# Substitutions in a nanobody against the ribonuclease P protein component

The starting design was a nanobody (VHH) modelled against a patch, made mostly of loops, on the ribonuclease P protein component. Every structure and outcome here came from prediction, and no binding was measured.

Target: MLPKINRLTKKKDFDKVFTGGKGVKQDFLLVKAVKNNLPSSRFGFVVSKKVSPKAVVRNRVKRRLRDAVAGLLGELNGSFDVIVISLAGIEKREFLEIQKTVSDSFRKMGII

Starting design: EVQVVESGGGLVQPGGSLRLSCAASGFSSSFSNIVMAWYRQAPGNQHERVAIIDIGNRALYRDSVKGRFTISRDNAKNTGYLQMNSLKSEDTAVYYCATWDLGPKSRDVPRRYWGQGTQVTVSS

Structure prediction before any mutation:
């Protein structure tokens, strides 16, 4: 569960990240981000239907991504609006592998 | 005009405690609409966020200070606090209070205001 201050929720804010954000693709993960002037970084999560047609599987993946990001909140640097996008294959990965890929991607972008 | 002033820094031995204060005034919004954070910078290091408290009084801490530092606020006094316990030499830094006005009169971009900083030195 992410704190409210760290949640990216509005469609216009998602759209701004999708159209204007820099991206890092690594294995099963695509991370897009733009700088913001807010108190802290905000995170949104997108799970493609290509990961699974089943909503229960996509919701589990989204929850695992959210948990991986939650573990990094004490290391945040800068302030970004961030979308974490899962790609096919993520549903078959172990949580520690997902954590490492999220952490590595965030470090490449200066989010942590 | 908005003013943010830190106080409460000083010299303290390892294991000691200090309480920093962040006095804020001049905001057009109620202080309950202000987000507050504490940052610090030691010589040769980047600024790092130590703690943040949102308008719902939910706090988030940097991992290196969890369990030792507590951020709080008193909206009636327009003041935020950082209680620092079990201080270590690596906590030596200039500490800054940052504020964001999230009130309804903020149009599209919250304004951020910083204080001048207060020195904390942990030395035996």
């Amino acid at each position: 569960m992410l704190p409210k201050i760290n949640r990216l929720t509005k469609k216009k804010d998602f759209d701004k990240v999708f159209t204007g954000g820099k991206g890092v693709k690594q294995d099963f993960l695509l991370v897009k981000a733009v700088k913001n002037n807010l108190p802290s970084s905000r995170f949104g999560f997108v799970v493609s239907k290509k990961v699974s047609p089943k909503a229960v599987v996509r919701n589990r993946v989204k929850r695992r991504l959210r948990d991986a990001v939650a573990g990094l909140l004490g290391e945040l640097n800068g302030s970004f609006d961030v979308i974490v996008i899962s790609l096919a294959g993520i549903e078959k990965r172990e949580f520690l592998e997902i954590q490492k890929t999220v952490s590595d991607s965030f470090r490449k972008m200066g989010i942590i | 005009e908005v003013q943010v002033v830190e106080s409460g820094g000083g010299l303290v031995q390892p294991g000691g405690s200090l309480r920093l204060s962040c006095a804020a005034s001049g905001f057009s919004s109620s202080f309950s609409n202000i987000v507050m954070a504490w940052y610090r910078q030691a010589p040769g290091n980047q600024h790092e966020r130590v703690a943040i408290i949102d308008i719902g009084n939910r706090a988030l801490y940097r991992d290196s200070v969890k369990g030792r530092f507590t951020i709080s606020r008193d909206n009636a006094k327009n003041t935020g606090y950082l209680q620092m316990n079990s201080l270590k030499s690596e906590d030596t830094a200039v500490y800054y209070c940052a504020t964001w006005d999230l009130g309804p009169k903020s149009r599209d971009v919250p304004r951020r205001y910083w204080g001048q900083g207060t020195q904390v030195t942990v030395s035996s």

Numbering is sequential along each chain and follows no antibody scheme. The binder's Val35 (CDR1), Ile52 (CDR2) and Trp100 (CDR3) gathered around target Pro39, while Trp100 and Pro110 lay against target Leu38. In CDR2, Ile52 also met target Ile5, and Leu60 rested on target Leu73. Framework residues Arg49, Arg62 and Asp63 hydrogen-bonded to target Ser40, the Leu76 backbone and the Gly74 backbone, respectively.

Each candidate carried substitutions made in the incumbent, the best binder design so far.

## 1. Arginine 58 to leucine, tryptophan 100 to glutamine

Prediction placed this pair below the starting design. Arg58 in CDR2 had sat near the like-charged target Arg7, and Trp100 had covered target Leu38 and Pro39. No reliable pose emerged, so any relief of repulsion may have been outweighed by losing the ring.

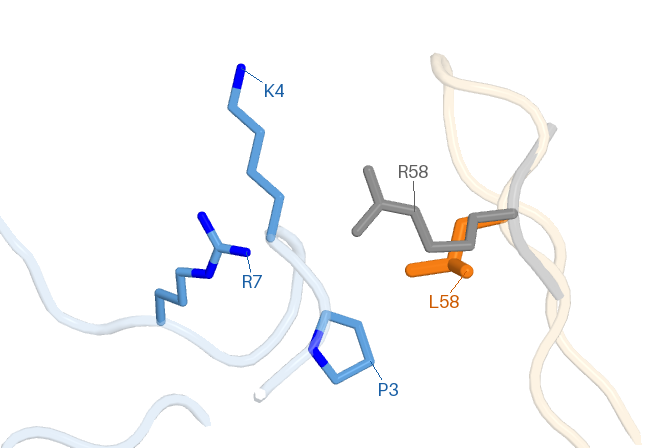
Arginine 58 to leucine, overlaid on the earlier pose near target Pro3, Lys4 and Arg7, with the old side chain gray, the new one orange and target residues blue. These views use one predicted model apiece and draw its polar contacts as dashes; a bond that most other predictions lack is treated as absent in the text.

## 2. Tryptophan 100 to valine

With valine here, interaction was predicted to be disfavoured, and the binder could not be placed confidently. Valine is hydrophobic, but was probably too short to span target Leu38 and Pro39 as the indole had.

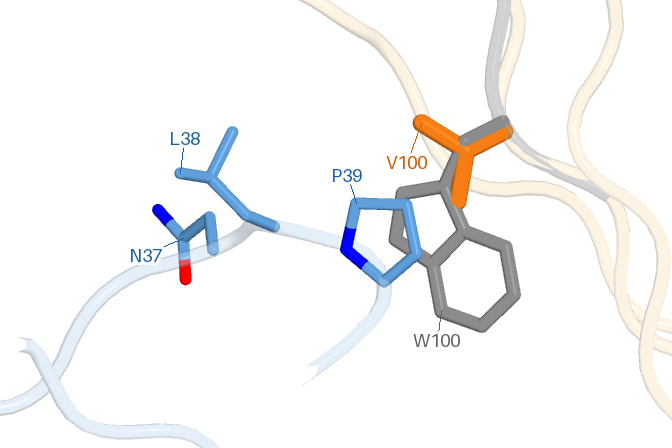
Tryptophan 100 to valine, overlaid on the earlier pose beside target Asn37, Leu38 and Pro39.

## 3. Aspartate 54 to glutamine

This CDR2 substitution was expected to make the nanobody bind worse. Asp54 had only grazed target Ile5, yet the candidate had no dependable pose. So light a contact did not explain the loss.

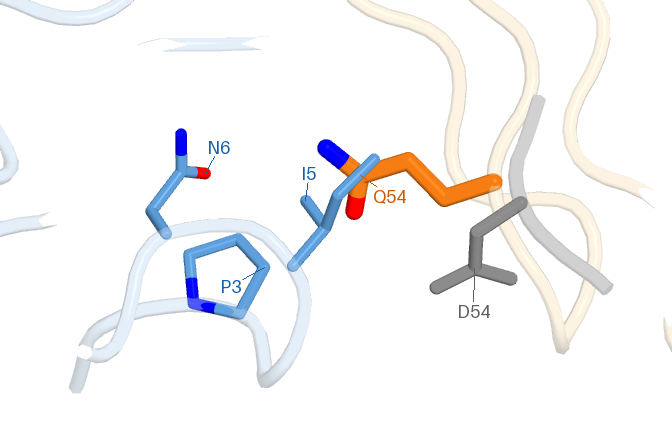
Aspartate 54 to glutamine, near target Pro3, Ile5 and Asn6.

## 4. Leucine 60 to glutamine

Modelling placed this candidate far above the starting design, and it became the incumbent. Leu60 had leaned on target Leu73, whereas Gln60 hydrogen-bonded to target Asn6. The binder's Arg49 also gained a hydrogen bond to the backbone of target Pro39. An amide can both donate and accept hydrogen bonds, which plausibly suited the neighbouring asparagine.

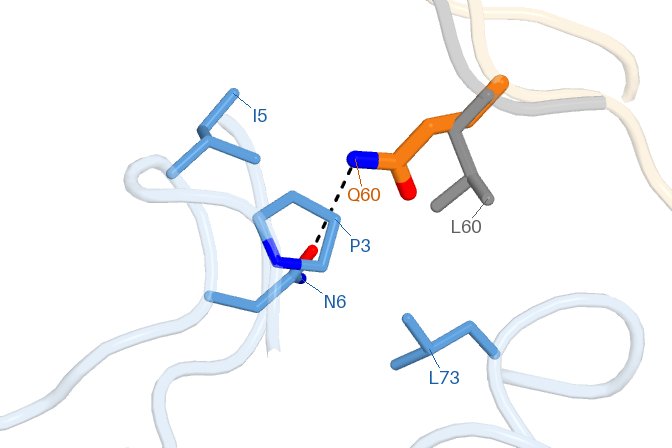
Leucine 60 to glutamine, among target Pro3, Ile5, Asn6 and Leu73.

## 5. Methionine 36 to leucine

Under this CDR1 substitution, the predicted interaction was essentially unaffected, and Met36 was kept. Neither side chain held a lasting contact with the target, consistent with a conservative exchange outside the interface.

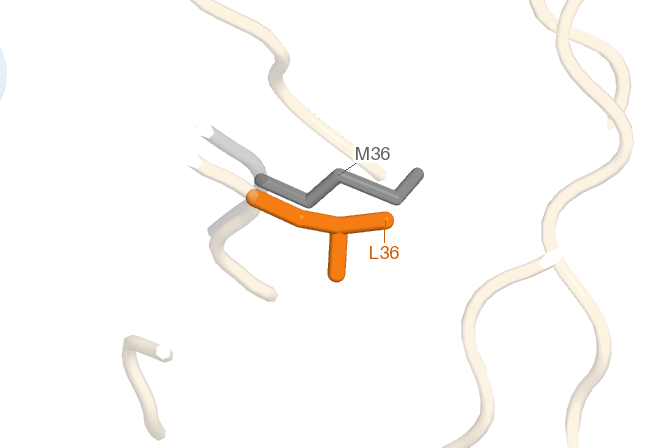
Methionine 36 to leucine, with no target residue close enough to draw.

## 6. Valine 35 to leucine, glutamine 60 to isoleucine

Together these were computed to make binding far worse, and the pose became uncertain. Leucine may have crowded target Pro39, where Val35 had fitted, and isoleucine could not reproduce the side-chain hydrogen bond to target Asn6. Their separate effects were unresolved.

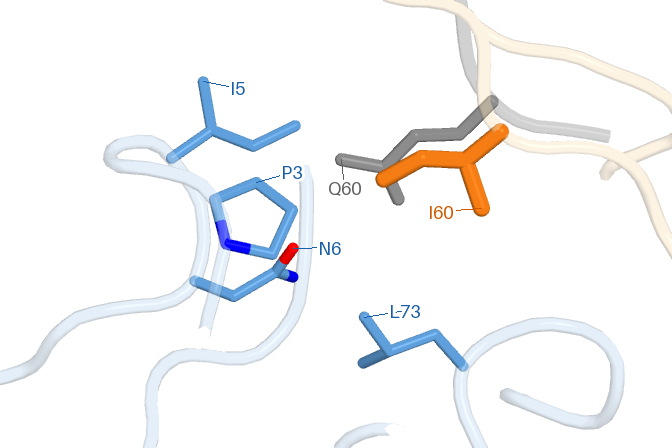
Glutamine 60 to isoleucine, with target Pro3, Ile5, Asn6 and Leu73.

## 7. Aspartate 54 to lysine

The prediction put lysine far below the incumbent. A faint contact with target Ile5 gave way to an unresolved pose. Reversing the charge may have been unfavourable against so basic a target, although neutral glutamine had also lost ground, suggesting a role for aspartate itself.

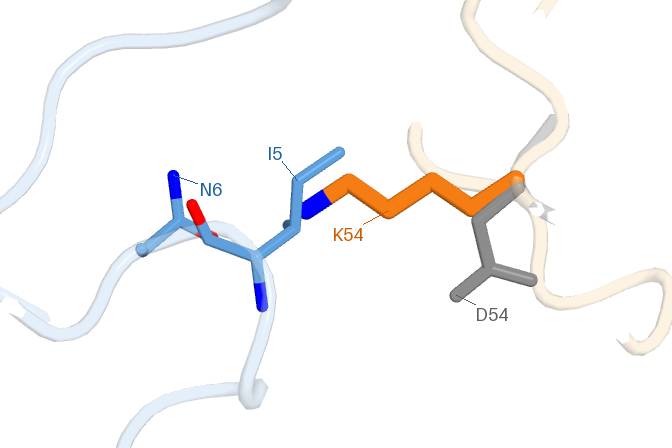
Aspartate 54 to lysine, overlaid on the earlier pose near target Ile5 and Asn6.

## 8. Isoleucine 52 to valine, tryptophan 100 to glutamine

With this pair, the modelled interaction was strongly disfavoured, and no trustworthy placement remained. Both original residues had pressed on target Pro39, and Trp100 also on target Leu38. Shortening one and making the other polar presumably stripped hydrophobic cover from that loop.

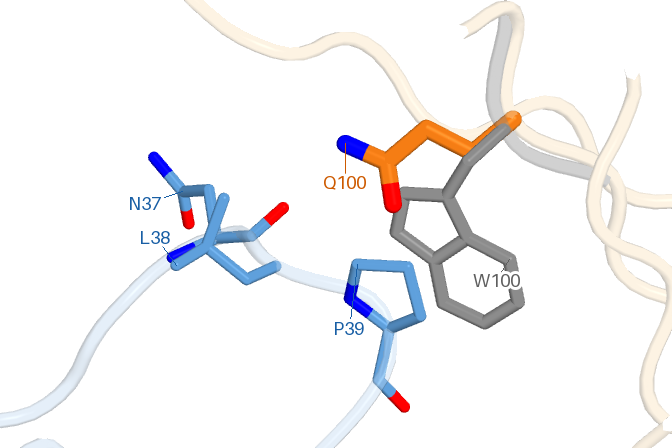
Tryptophan 100 to glutamine, overlaid on the earlier pose beside target Asn37, Leu38 and Pro39.

## 9. Aspartate 54 to leucine, tryptophan 100 to phenylalanine

These substitutions were predicted to weaken binding greatly, leaving no credible pose. Phenylalanine offered target Leu38 and Pro39 a smaller aromatic face, while leucine removed the charge near target Ile5. Since other changes at position 54 had hurt alone, phenylalanine could not be judged separately.

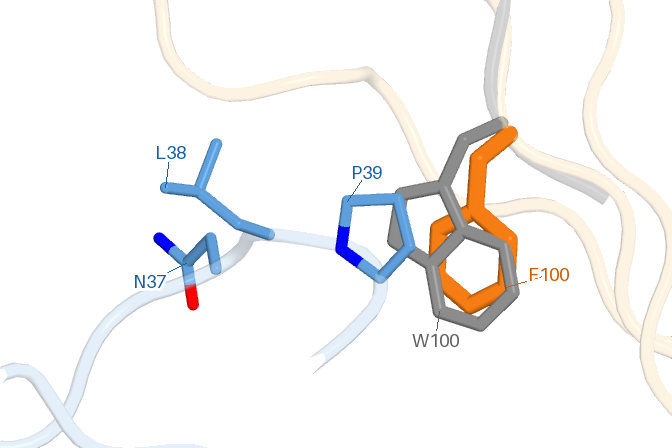
Tryptophan 100 to phenylalanine, overlaid on the earlier pose beside target Asn37, Leu38 and Pro39.

## 10. Isoleucine 52 to glutamate, aspartate 54 to leucine

Computation ranked this CDR2 pair far below the incumbent, without a settled pose. Glutamate brought a charge to where Ile52 had met target Pro39, probably a poor match for that nonpolar ring. Losing Asp54, beside target Ile5, may have added to the cost.

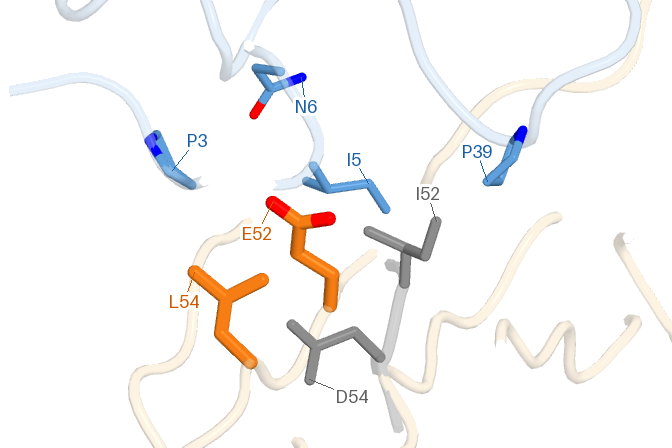
Isoleucine 52 to glutamate and aspartate 54 to leucine, near target Pro3, Ile5, Asn6 and Pro39.

## 11. Tryptophan 100 to glutamine

Under this substitution alone, interaction was predicted to be heavily disfavoured, and the binder's placement was unreliable. As with valine, the result suggested that target Leu38 and Pro39 needed the broad, flat surface tryptophan had supplied.

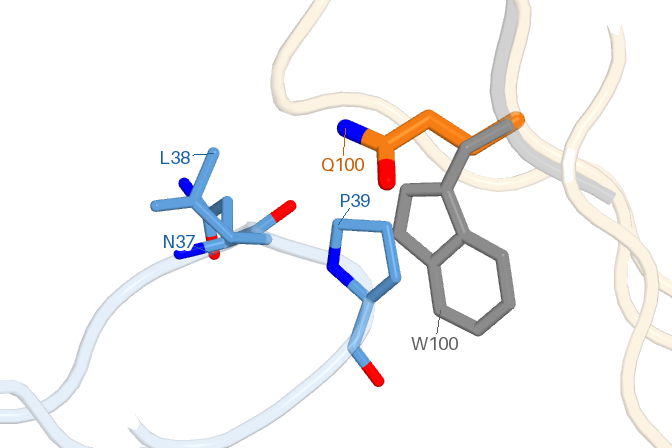
Tryptophan 100 to glutamine, superposed on the earlier pose with target Asn37, Leu38 and Pro39.

## 12. Glutamine 60 to isoleucine, arginine 107 to proline

The pair was expected to make the nanobody bind worse. Ile60 traded the bond to target Asn6 for packing against target Pro3 and Leu73. Position 107 in CDR3 made no stable contact before or after.

The binder's Val35 and Val109 gained contacts with target Ile5 and Asn37, respectively, but Arg58 approached the like-charged target Arg7. Arg49 lost its hydrogen bond to target Pro39, and Arg62 those to target Leu76 and Asn77, which may have outweighed the new packing.

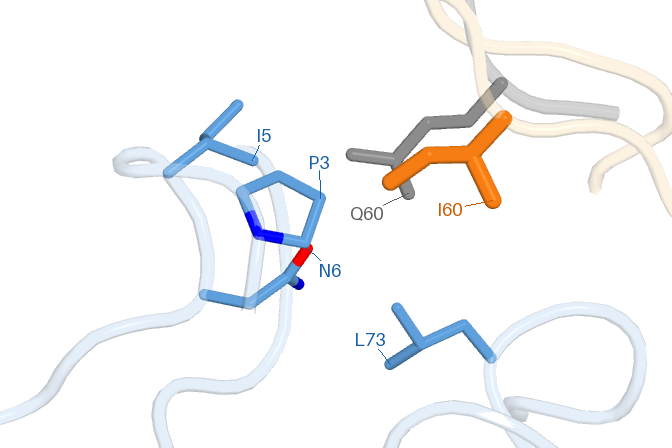
Glutamine 60 to isoleucine, among target Pro3, Ile5, Asn6 and Leu73.

## 13. Asparagine 57 to glycine, glutamine 60 to isoleucine

Prediction placed this candidate about level with the incumbent, which was retained. Position 57 in CDR2 engaged no target residue steadily, and Ile60 again exchanged target Asn6 for Pro3 and Leu73. Ile52 picked up target Ile5, and Arg58 met target Pro3 while nearing target Arg7.

This time the framework hydrogen bonds survived. Either proline had harmed the previous candidate or glycine compensated here, but the bond to target Asn6 appeared replaceable in this setting.

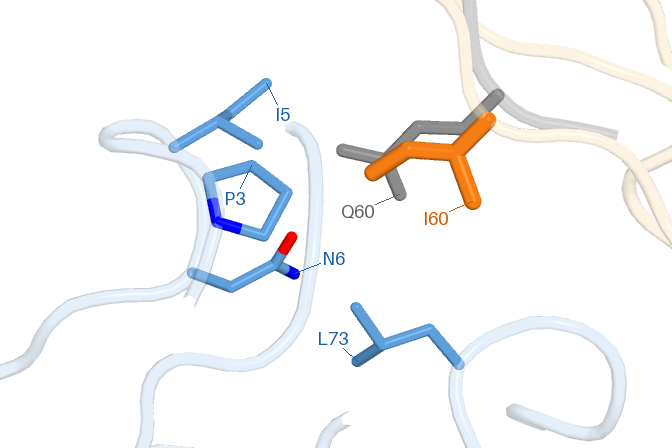
Glutamine 60 to isoleucine, beside target Pro3, Ile5, Asn6 and Leu73.

## 14. Valine 35 to tryptophan, isoleucine 52 to valine

With these substitutions, the computed interaction was sharply disfavoured, and no convincing pose formed. Both positions had touched target Pro39. Enlarging one while trimming the other probably spoiled a close fit, though neither change was isolated.

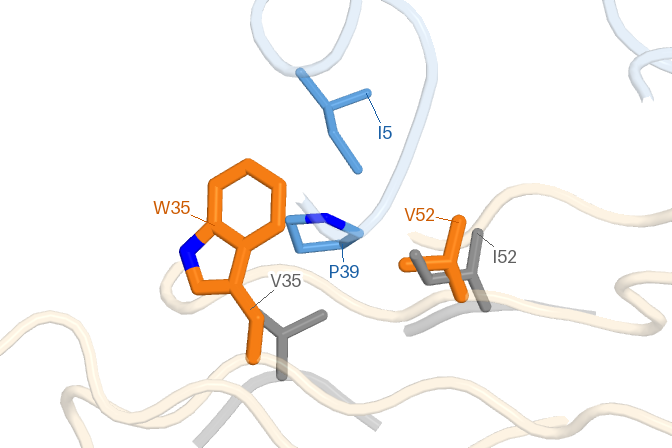
Valine 35 to tryptophan and isoleucine 52 to valine, near target Ile5 and Pro39.

## 15. Leucine 102 to tyrosine, lysine 105 to serine

This CDR3 pair was predicted to improve binding and joined Gln60 in a new incumbent. Neither original residue had held a steady contact. Tyr102 only brushed target Leu38 and Pro39, and Ser105 remained unengaged, but the binder's Asp108 gained a salt bridge to target Lys10. The benefit may have come indirectly, through loop shape or reduced positive charge, and could not be assigned to either substitution.

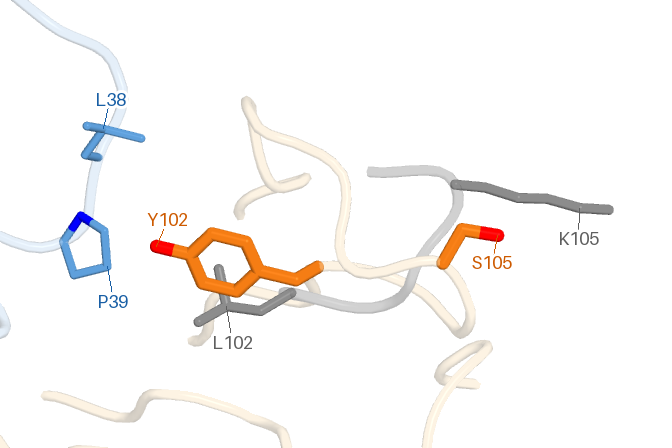
Leucine 102 to tyrosine and lysine 105 to serine, with target Leu38 and Pro39.

## 16. Proline 110 to methionine

Modelling put methionine below the incumbent. It lay against target Leu38 as proline had, and Tyr102 settled onto target Pro39, but Asp108 lost its salt bridges to target Lys10 and Lys12. Proline's rigidity may have held CDR3 where those charges could pair.

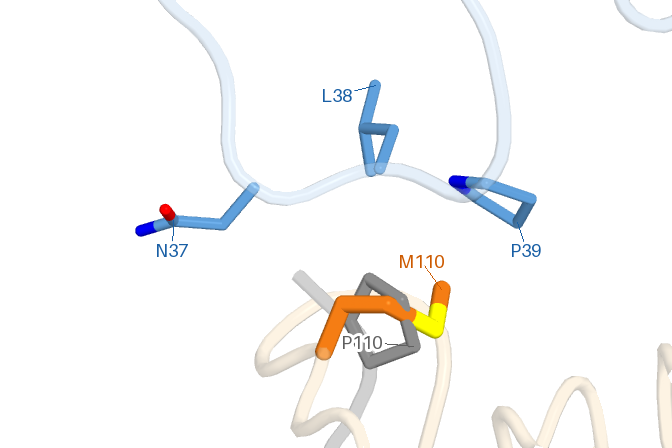
Proline 110 to methionine, beside target Asn37, Leu38 and Pro39.

## 17. Glutamine 60 to methionine

Under this substitution, interaction was predicted to be strongly disfavoured. Met60 touched target Pro3 but lost the hydrogen bond to target Asn6. Unlike isoleucine, it gained no packing on target Leu73, so it may have offered too little in exchange.

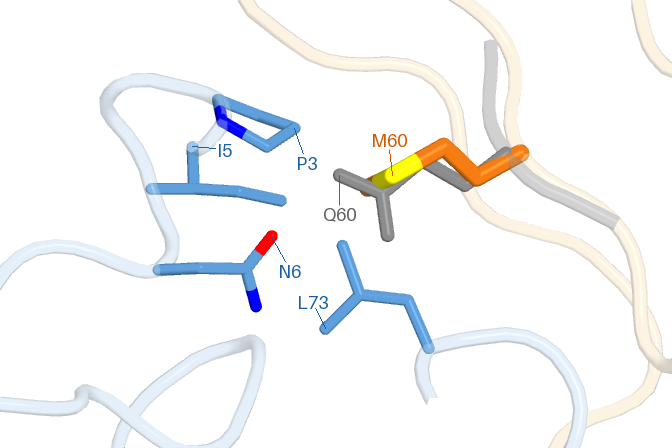
Glutamine 60 to methionine, among target Pro3, Ile5, Asn6 and Leu73.

## The final design and what the target wanted

Candidate 15 was the best overall, ranking far above the start with a confidently predicted interface. It carried leucine 60 to glutamine, leucine 102 to tyrosine and lysine 105 to serine.

Final design: EVQVVESGGGLVQPGGSLRLSCAASGFSSSFSNIVMAWYRQAPGNQHERVAIIDIGNRAQYRDSVKGRFTISRDNAKNTGYLQMNSLKSEDTAVYYCATWDYGPSSRDVPRRYWGQGTQVTVSS

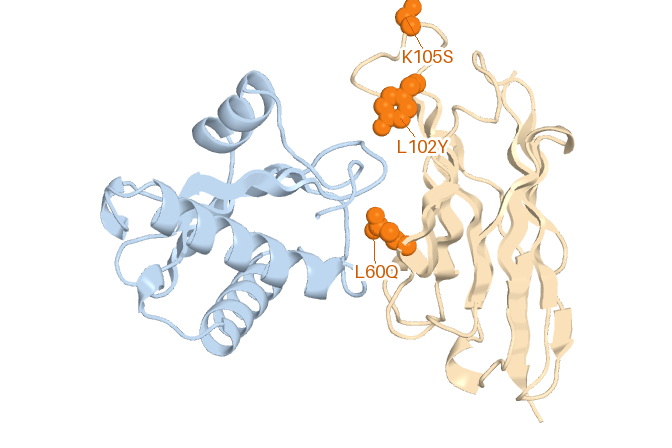
The whole final complex, with the target pale blue, the binder pale orange and side chains that differ from the start as orange spheres.

The predictions favoured close hydrophobic cover of target Leu38 and Pro39, supplied by the binder's broad Trp100 ring, branched Val35 and Ile52, and rigid Pro110. At position 60 they favoured glutamine, paired with target Asn6, although isoleucine kept level when accompanied by Gly57.

Polar contacts completed the preferred interface: Arg49 with target Pro39 and Ser40, Arg62 with target Leu76 and Asn77, and the Asp63 backbone with target Gly74. Acidic Asp108 paired with target Lys10 and Lys12 in the loop carrying Tyr102 and Ser105. The importance of these contacts was inferred, since the residues making them were never substituted.

The predictions argued against shrinking Trp100, replacing Asp54 despite its slight contact, or putting methionine at position 60 or 110. On the evidence of paired substitutions only, they also disfavoured more bulk at position 35 and a shorter or charged side chain at position 52.